# Side chains at the interface of a minibinder and an ASCH domain

The target was an ASCH domain-containing protein from Motilibacter rhizosphaerae, possibly just one domain of it.

Target sequence: MSRLELRPATRSGSGTRTERHFLDYVVDGQPWAARHRLDEVTPLGWGTADLARAAVAQLLVEAPPDLDGRVALYVCAECGDHLCGALTARVSRQDDVVTWSDFADTYWELDRWEHDPTAYVDWRAVRFSLPDYRRALAVALPG

Starting binder sequence: QGELVRVVASNPKRDSVKAWREKDGQRRVVEIPVGEELYAREADDPDEVQVRYHIRWFYVPRADVEPL

Computed backbone of the complex, before any changes:
């Protein structure tokens, strides 16, 4: 079992890049994005309260996945629109274990959802204890 | 991902460059505005670079990017 935390992170901005302050996934004490060299941001800690609640509910498997059966782990840092694309996973829940698996780039193109796992073929599934996972994700919720 | 690059046009009168990706046996082409700063990685072809744009990896000519 891995341990999830959420910690503040910054995606640096410039004249053409939007600076983003977000909550990043920290898995077993290590920032998950740094391990994987991502330029995307999580949907947590910078959007509206409704968007935060929707993202958390999907990560908890308490709402239907938004992206053709998959949940956005990371979204485009410029807009956050799921149609633009997201790094997604299948998020499943069984016997108080939450699993992230089957990672892909997911986007809407040619009037359909497309899932491209090519960059993630060697990414391993991650498993969390549901009570601890829920507690970690509550940090992203307002009030 | 590697390093940040800036999209430049080898023809200075253009305001975008063509970028492409291969999916399901089809080439898909987009235009990326000059001045975009994107994460890049090496492609198998030394005259090409891959850039991260809209949650996708696109090929661009190496001449159309410069390191930051």
């Amino acid at each position: 079992m891995s341990r999830l935390e959420l910690r503040p992170a910054t995606r640096s901005g410039s004249g053409t890049r939007t600076e983003r302050h977000f909550l990043d996934y920290v898995v077993d004490g290590q920032p998950w994005a740094a391990r994987h060299r991502l330029d995307e941001v999580t949907p947590l800690g910078w959007g509206t309260a409704d968007l935060a609640r929707a993202a958390v509910a999907q990560l908890l498997v308490e709402a239907p996945p938004d992206l053709d059966g998959r949940v956005a782990l990371y979204v485009c840092a410029e807009c956050g629109d799921h149609l633009c694309g997201a790094l997604t996973a299948r998020v499943s829940r069984q016997d108080d274990v939450v699993t992230w698996s089957d990672f892909a780039d997911t986007y809407w193109e040619l009037d359909r959802w497309e899932h491209d796992p090519t960059a993630y073929v060697d990414w391993r599934a991650v498993r969390f204890s549901l009570p601890d996972y829920r507690r970690a994700l509550a940090v992203a919720l307002p009030g | 991902q590697g390093e940040l690059v800036r999209v430049v046009a080898s023809n200075p009168k253009r305001d975008s460059v063509k970028a492409w990706r291969e999916k399901d046996g089809q080439r898909r082409v987009v235009e990326i505005p000059v001045g975009e700063e994107l994460y890049a990685r090496e492609a198998d072809d030394p005259d090409e670079v891959q850039v991260r744009y809209h949650i996708r990896w696109f090929y661009v000519p190496r001449a159309d990017v410069e390191p930051l």

Every structure and every effect on binding described here was predicted by computer, not measured.

## The binder's arginines and strand 4

The first candidate changed the binder's Glu37 to Lys and Arg52 to Tyr, and gave a large predicted loss. In the parent sequence, Glu37 on strand 4 hydrogen-bonded to the target's Ser14 and lay against Arg17. Arg52 on strand 5 formed salt bridges with the target's Glu40 and Asp105 and a hydrogen bond to Tyr120. The candidate could not be placed reliably, but it had plausibly lost those bridges while bringing a positive charge near Arg17.

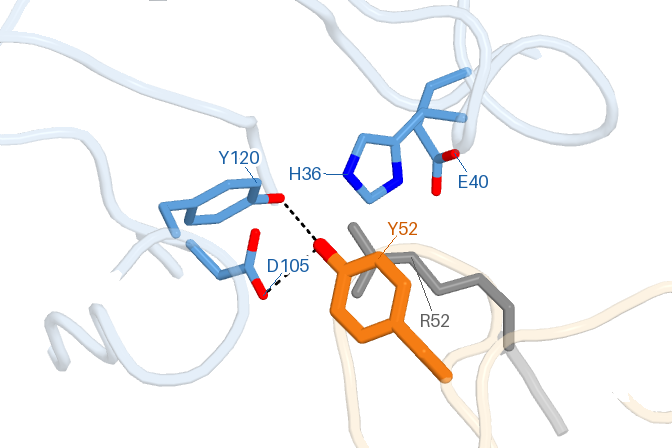
Arg52 to Tyr beside the target's Glu40, Asp105 and Tyr120, with the old side chain gray, the new one orange and target residues blue. Here and below, any dashes link polar atoms that lie close in one sampled model; the text goes by what most predictions agree on, which may be fewer bonds.

Mutating the binder's Arg21 to Phe and Gln26 to Met also brought a large predicted loss. Arg21, on strand 2, had packed against and hydrogen-bonded to the target's Tyr107 and paired with Glu109, whereas Gln26 only grazed Leu110. No dependable complex emerged, perhaps because phenylalanine could supply the packing but neither polar interaction.

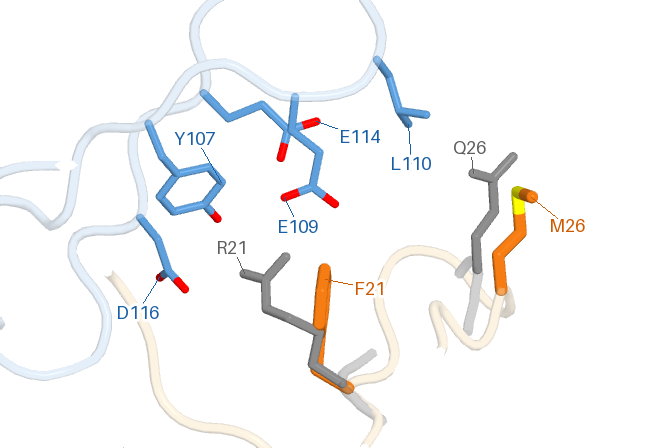
Arg21 to Phe and Gln26 to Met, overlaid on the parent's pose near the target's Tyr107, Glu109 and Leu110.

With Arg52 to Glu and Arg56 to Asn, the binder suffered a large predicted loss. Arg56, on strand 6, had hydrogen-bonded to the backbone of the target's Cys84, rested on Tyr107 and paired with Glu109. The new arrangement was uncertain, but asparagine lacked arginine's reach and charge, and Glu52 would have faced the like charges of the target's Glu40 and Asp105.

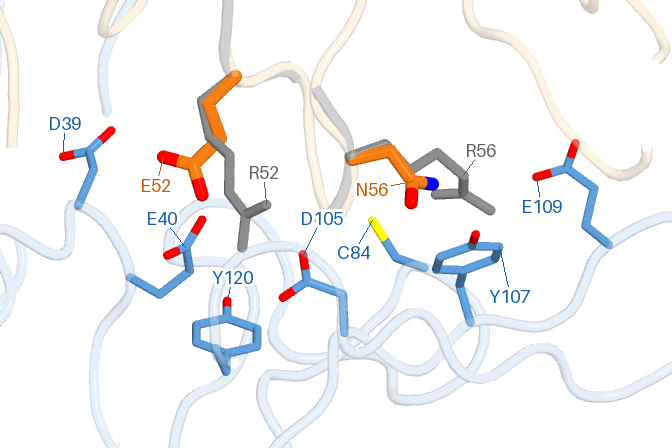
Arg52 to Glu and Arg56 to Asn, overlaid on the parent's pose near the target's Glu40, Cys84, Asp105 and Glu109.

Next came Arg21 to Tyr with Tyr39 to Arg, a large predicted loss with no trustworthy binding mode. The binder's Tyr39, on strand 4, had packed against the target's Asp39, so arginine might have seemed suitable there. Tyrosine at position 21, however, could no more form a salt bridge with the target's Glu109 than phenylalanine could.

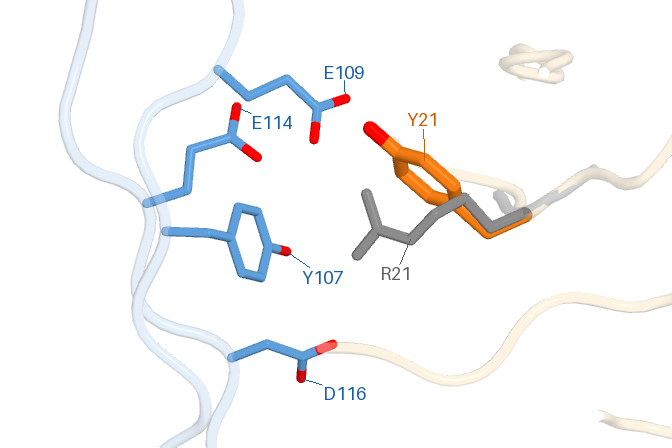
Arg21 to Tyr, overlaid on the parent's pose near the target's Tyr107 and Glu109.

Changing the binder's Gly35 to Asn and Arg56 to Ile produced a predicted loss. Gly35, on strand 4, had made a backbone hydrogen bond to the target's Thr16. The complex was poorly defined, though a side chain might have disturbed that close approach, and isoleucine offered none of Arg56's polar chemistry.

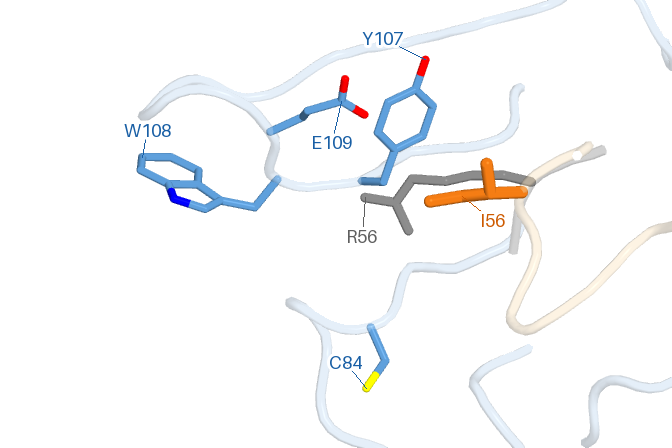
Arg56 to Ile near the target's Cys84, Tyr107 and Glu109.

Tyr39 to Arg was then paired with Arg56 to Leu, and the predicted loss was large. Again the binder found no reliable placement. Leucine could not engage the target's Glu109 or Cys84 backbone as arginine had, but Arg39 had now appeared in two losing candidates and was also suspect.

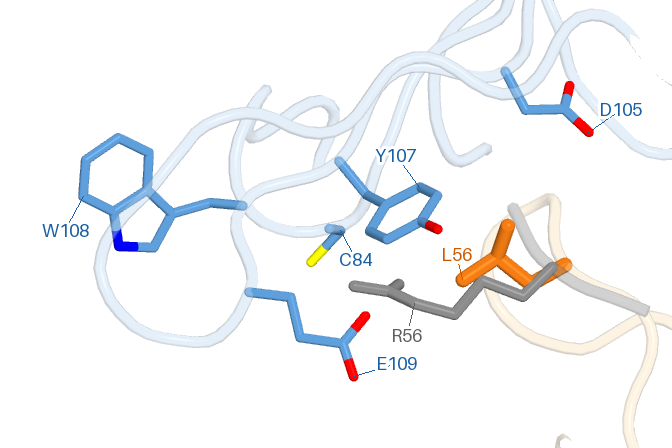
Arg56 to Leu near the target's Cys84, Tyr107 and Glu109.

## The edges of the interface

Gln1 to Leu with Arg28 to Trp resulted in a predicted loss. The binder's Gln1 had merely brushed the target's His36, while Arg28, on strand 3, formed salt bridges with Glu109 and Glu114. Removing those bridges was the likelier cause, although the candidate's position was too uncertain to show it.

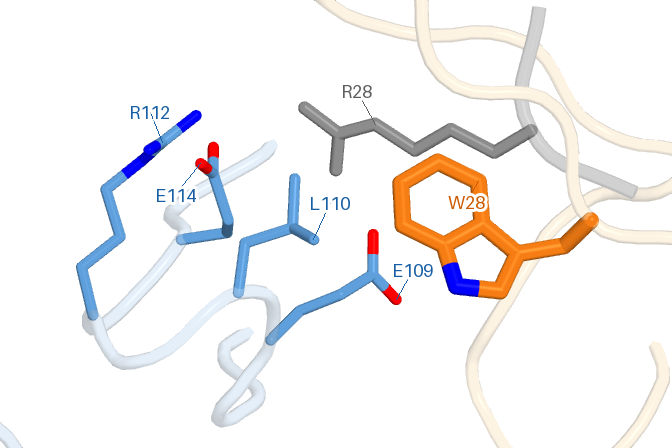
Arg28 to Trp near the target's Glu109, Arg112 and Glu114.

The binder's Glu37 to Gln and His54 to Asn likewise gave a predicted loss, without a well-defined complex. Glutamine removed a negative charge beside the target's Arg17, and asparagine removed a loop residue's ring from against Cys84. Either modest change might have mattered.

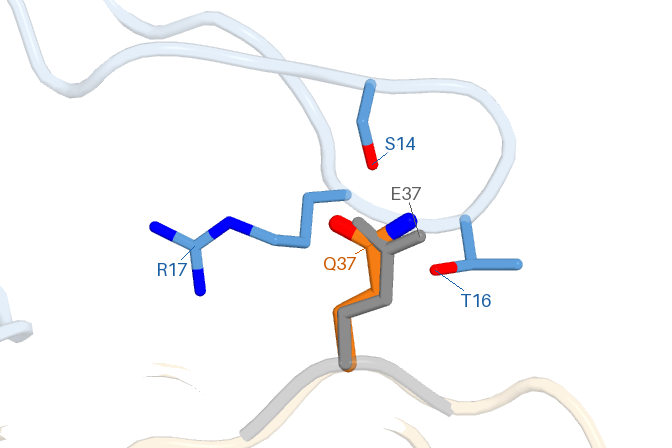
Glu37 to Gln, overlaid on the parent's pose near the target's Ser14, Thr16 and Arg17.

For Gln1 to Asp with Tyr39 to Glu, the result was a predicted loss. No convincing placement was found. Glutamate would have put a negative charge where the binder's tyrosine had lain against the target's Asp39, suggesting repulsion.

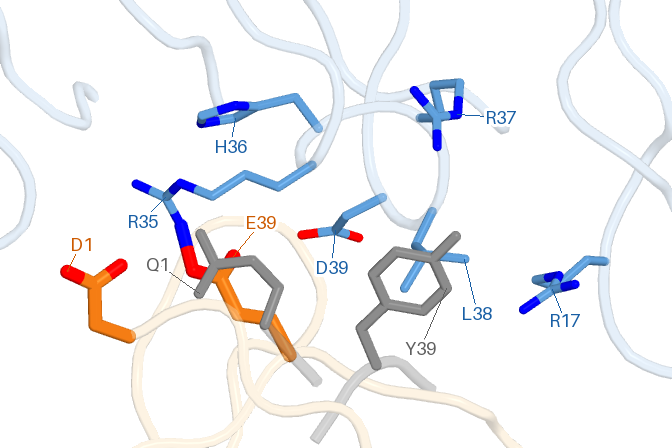
Tyr39 to Glu and Gln1 to Asp near the target's His36, Leu38 and Asp39.

Lys23 to Val with Glu36 to Ile left predicted binding about unchanged. On the binder's strand 2, Lys23 had skimmed the target's Tyr107, Glu114 and His115, and valine skimmed Glu109 and Leu110 instead. On strand 4, Ile36 packed against the target's Thr16, which glutamate had hardly reached. This extra packing brought no evident benefit, and the starting binder remained the parent sequence.

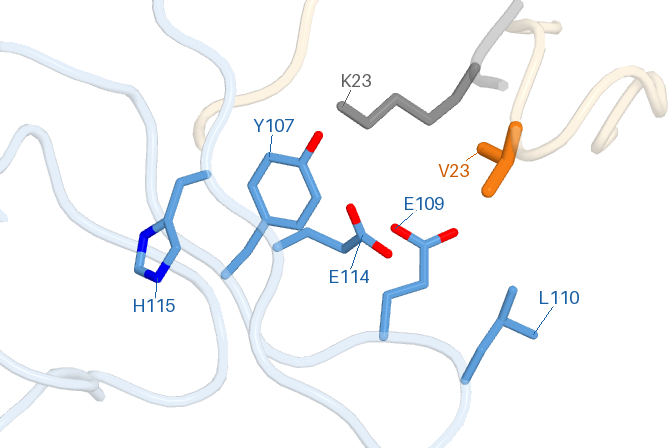
Lys23 to Val near the target's Tyr107, Glu109, Leu110 and Glu114.

## The loop at position 55 and the surrounding strands

Mutating the binder's Leu4 to Phe and Ile55 to Phe gave a large predicted gain. Ile55, in a loop, had packed against the target's Glu40, Cys76, Gly85, Ala86 and Asp105. Phenylalanine gave up Asp105 but reached Tyr74, Val75 and Leu87, apparently filling this largely nonpolar pocket better. On strand 1, Phe4 packed against the target's Arg17 and Asp39, where leucine had only grazed Arg17.

The binder's Trp57 also met the target's Leu38, while Tyr39 left Asp39, and Arg52 and Arg56 lost their hydrogen bonds to Tyr120 and Cys84. Neither mutation could be credited alone, and both entered the new parent sequence.

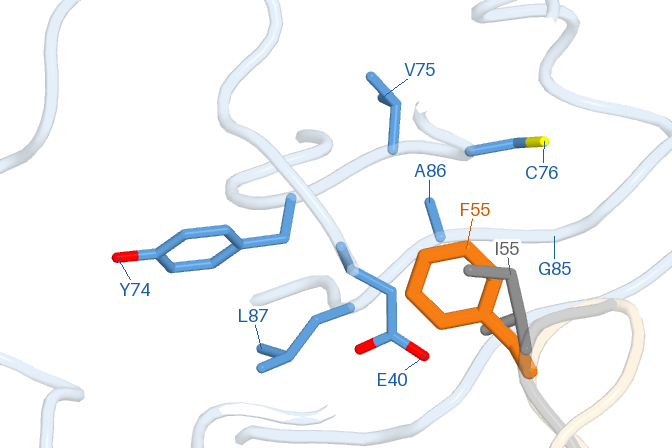
Ile55 to Phe among the target's Tyr74, Val75, Cys76, Ala86 and Leu87.

Against this parent, Arg28 to His with Gly35 to Thr showed a predicted loss. Thr35 kept the backbone hydrogen bond to the target's Thr16, but His28 scarcely reached Glu109 and lost the salt bridges to it and Glu114. The binder's Lys23 picked up Glu114, apparently without compensating, and Arg21 stopped packing on Tyr107.

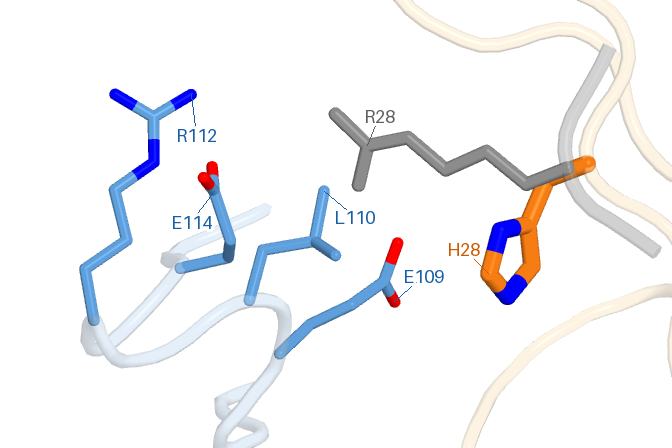
Arg28 to His near the target's Glu109 and Glu114.

Glu37 to Leu with Trp57 to Ile led to a predicted loss. The binder shifted, and Leu37 only brushed the target's Arg37, whereas glutamate had engaged Ser14, Gly15 and Arg17. On strand 6, Ile57 lay against the target's Thr118 in place of tryptophan's contact with Leu38. A lost hydrogen bond and a smaller packing surface could both have contributed.

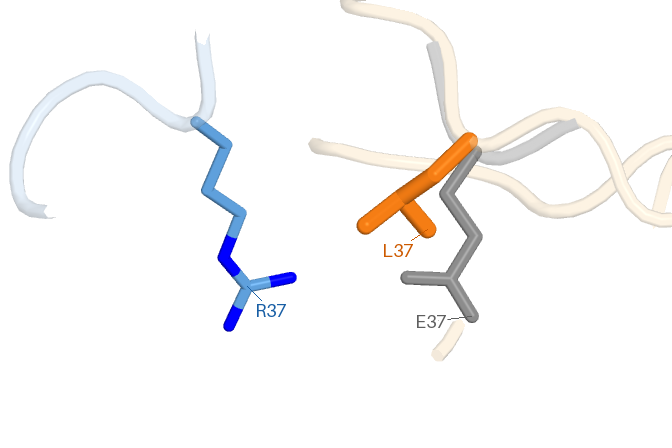
Glu37 to Leu near the target's Arg37, with the parent binder overlaid on the new pose.

Changing the binder's Glu37 to Tyr and Phe55 to Leu caused a large predicted loss, and the complex could no longer be modelled with confidence. Leucine probably filled less of the pocket around the target's Val75 and Leu87, but the acid beside Arg17 had gone too.

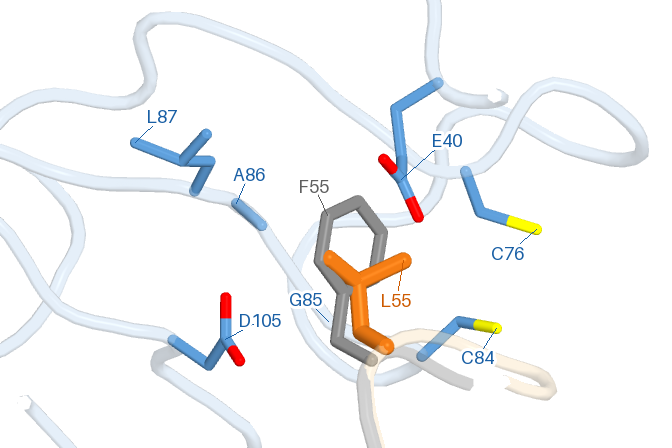
Phe55 to Leu near the target's Cys76, Ala86 and Leu87.

Lys23 to Val with Tyr39 to Met yielded a predicted gain. The binder moved so that Val23 packed against the target's Glu109 and Leu110, a closer fit than lysine's glancing contacts. Met39 lay on the target's Ala119, whereas tyrosine had lain on Leu38. The binder's Asp24 also reached Leu110, Glu36 paired with Arg17, Phe4 moved to Arg37, and Arg21 ceased packing on Tyr107.

Val23 had made little difference with another partner and parent, so its benefit, if any, probably depended on context. Both mutations were carried forward into the parent sequence.

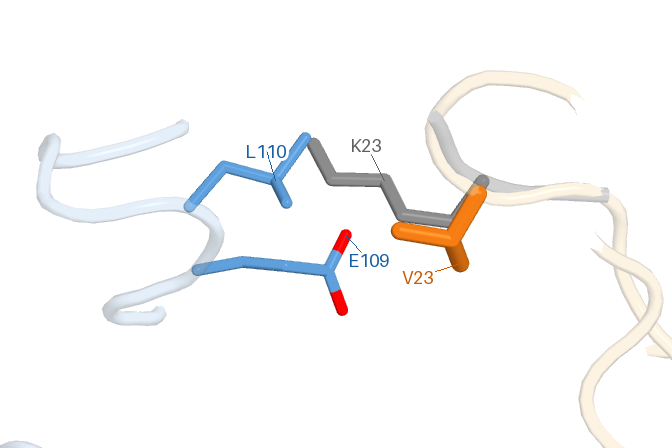
Lys23 to Val beside the target's Glu109 and Leu110, with the parent binder overlaid on the new pose.

## The target's Leu110 patch and the central contacts

Val8 to Thr with Asp24 to Glu made no appreciable predicted difference. Both sat in binder loops, and position 8 had no lasting contact with the target. The longer Glu24 kept the packing on the target's Leu110 and added a salt bridge to Arg112.

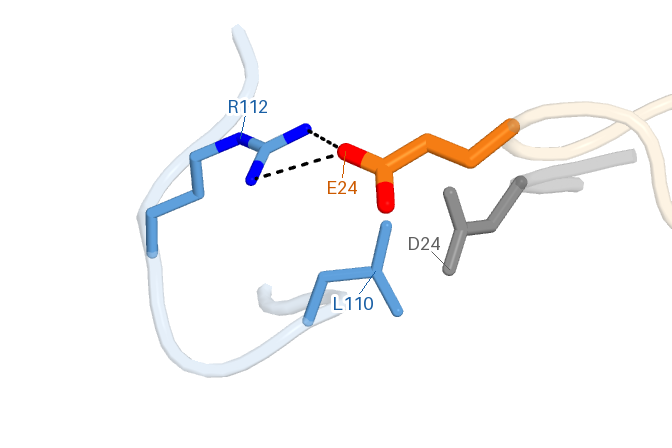
Asp24 to Glu beside the target's Leu110 and Arg112.

Asp24 to Glu with Pro61 to Ala was also neutral in the prediction. Position 61, on the binder's strand 6, stayed clear of the target, and Glu24 again paired with the target's Arg112. That bridge was perhaps too exposed to water to add much, and the parent kept Asp24.

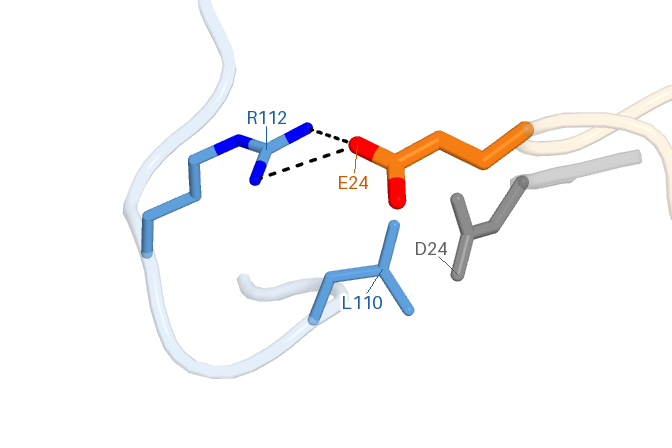
Asp24 to Glu, in the candidate carrying Ala61, beside the target's Leu110 and Arg112.

Mutating the binder's Glu36 to Gln and Arg56 to Gln gave a large predicted loss. Gln36 lost the salt bridge to the target's Arg17. Gln56 still rested on Tyr107 but no longer bonded to Glu109 or the Cys84 backbone, which Arg56 had been engaging again in this parent. The binder shifted and Val23 left the target's Glu109 and Leu110. Packing alone seemed insufficient at position 56.

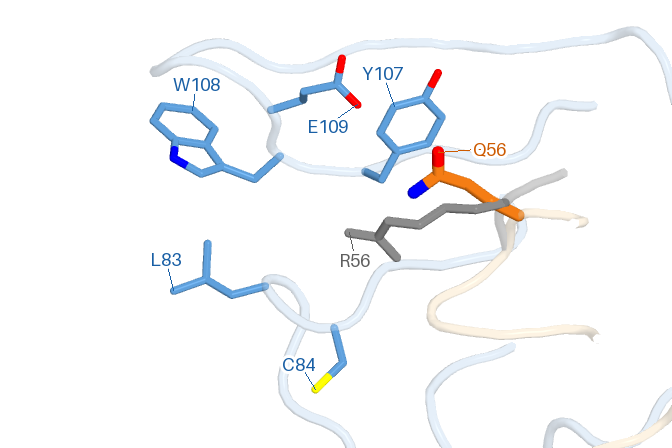
Arg56 to Gln near the target's Cys84, Tyr107 and Glu109.

Phe4 to Tyr with Phe55 to Met produced a large predicted loss. The binder's Tyr4 gave up the target's Arg37 and only grazed Arg17 and Asp39. Met55 stayed in the pocket but lost Val75 and Asp105, suggesting that a flexible chain fitted less well than a ring. As the binder moved, Val23 and Asp24 both left the target's Leu110.

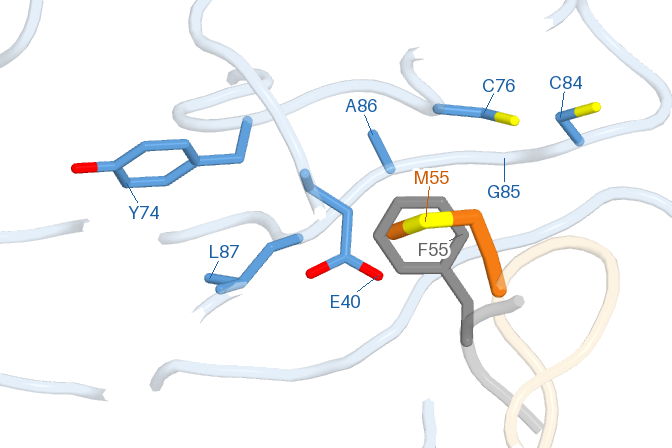
Phe55 to Met among the target's Glu40, Cys76, Ala86 and Leu87.

## The overall interface

The best design carried Leu4 to Phe, Lys23 to Val, Tyr39 to Met and Ile55 to Phe. It was a large predicted gain over the start, with a confidently modelled interface.

Final binder sequence: QGEFVRVVASNPKRDSVKAWREVDGQRRVVEIPVGEELMAREADDPDEVQVRYHFRWFYVPRADVEPL

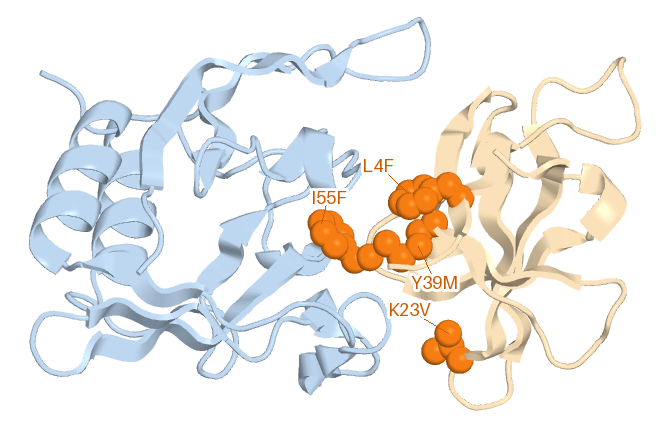
The final complex, with the target pale blue, the binder pale orange and the mutated side chains as orange spheres.

Because mutations came in pairs, the preferences at single positions remained inferences. The predictions favored an aromatic ring at binder position 55, against the target's Val75, Cys76, Gly85, Ala86 and Leu87. They also favored arginines facing the target's acids: Arg52 for Glu40 and Asp105, and Arg21 and Arg56 for Glu109, with Arg56 also bonding to the Cys84 backbone.

Around this core, they favored nonpolar packing by the binder's Phe4 on the target's Arg37, Val23 on Leu110, and Met39 and Trp57 on Ala119. The binder's Glu36 paired with the target's Arg17, and Arg41 and Trp57 hydrogen-bonded to Thr118.

The predictions argued against replacing Arg21, Arg52 or Arg56, putting leucine or methionine at position 55, or placing a charge at position 39. Every candidate that altered the binder's Arg28, Gly35 or Glu37 also lost ground, although the final contacts did not explain why.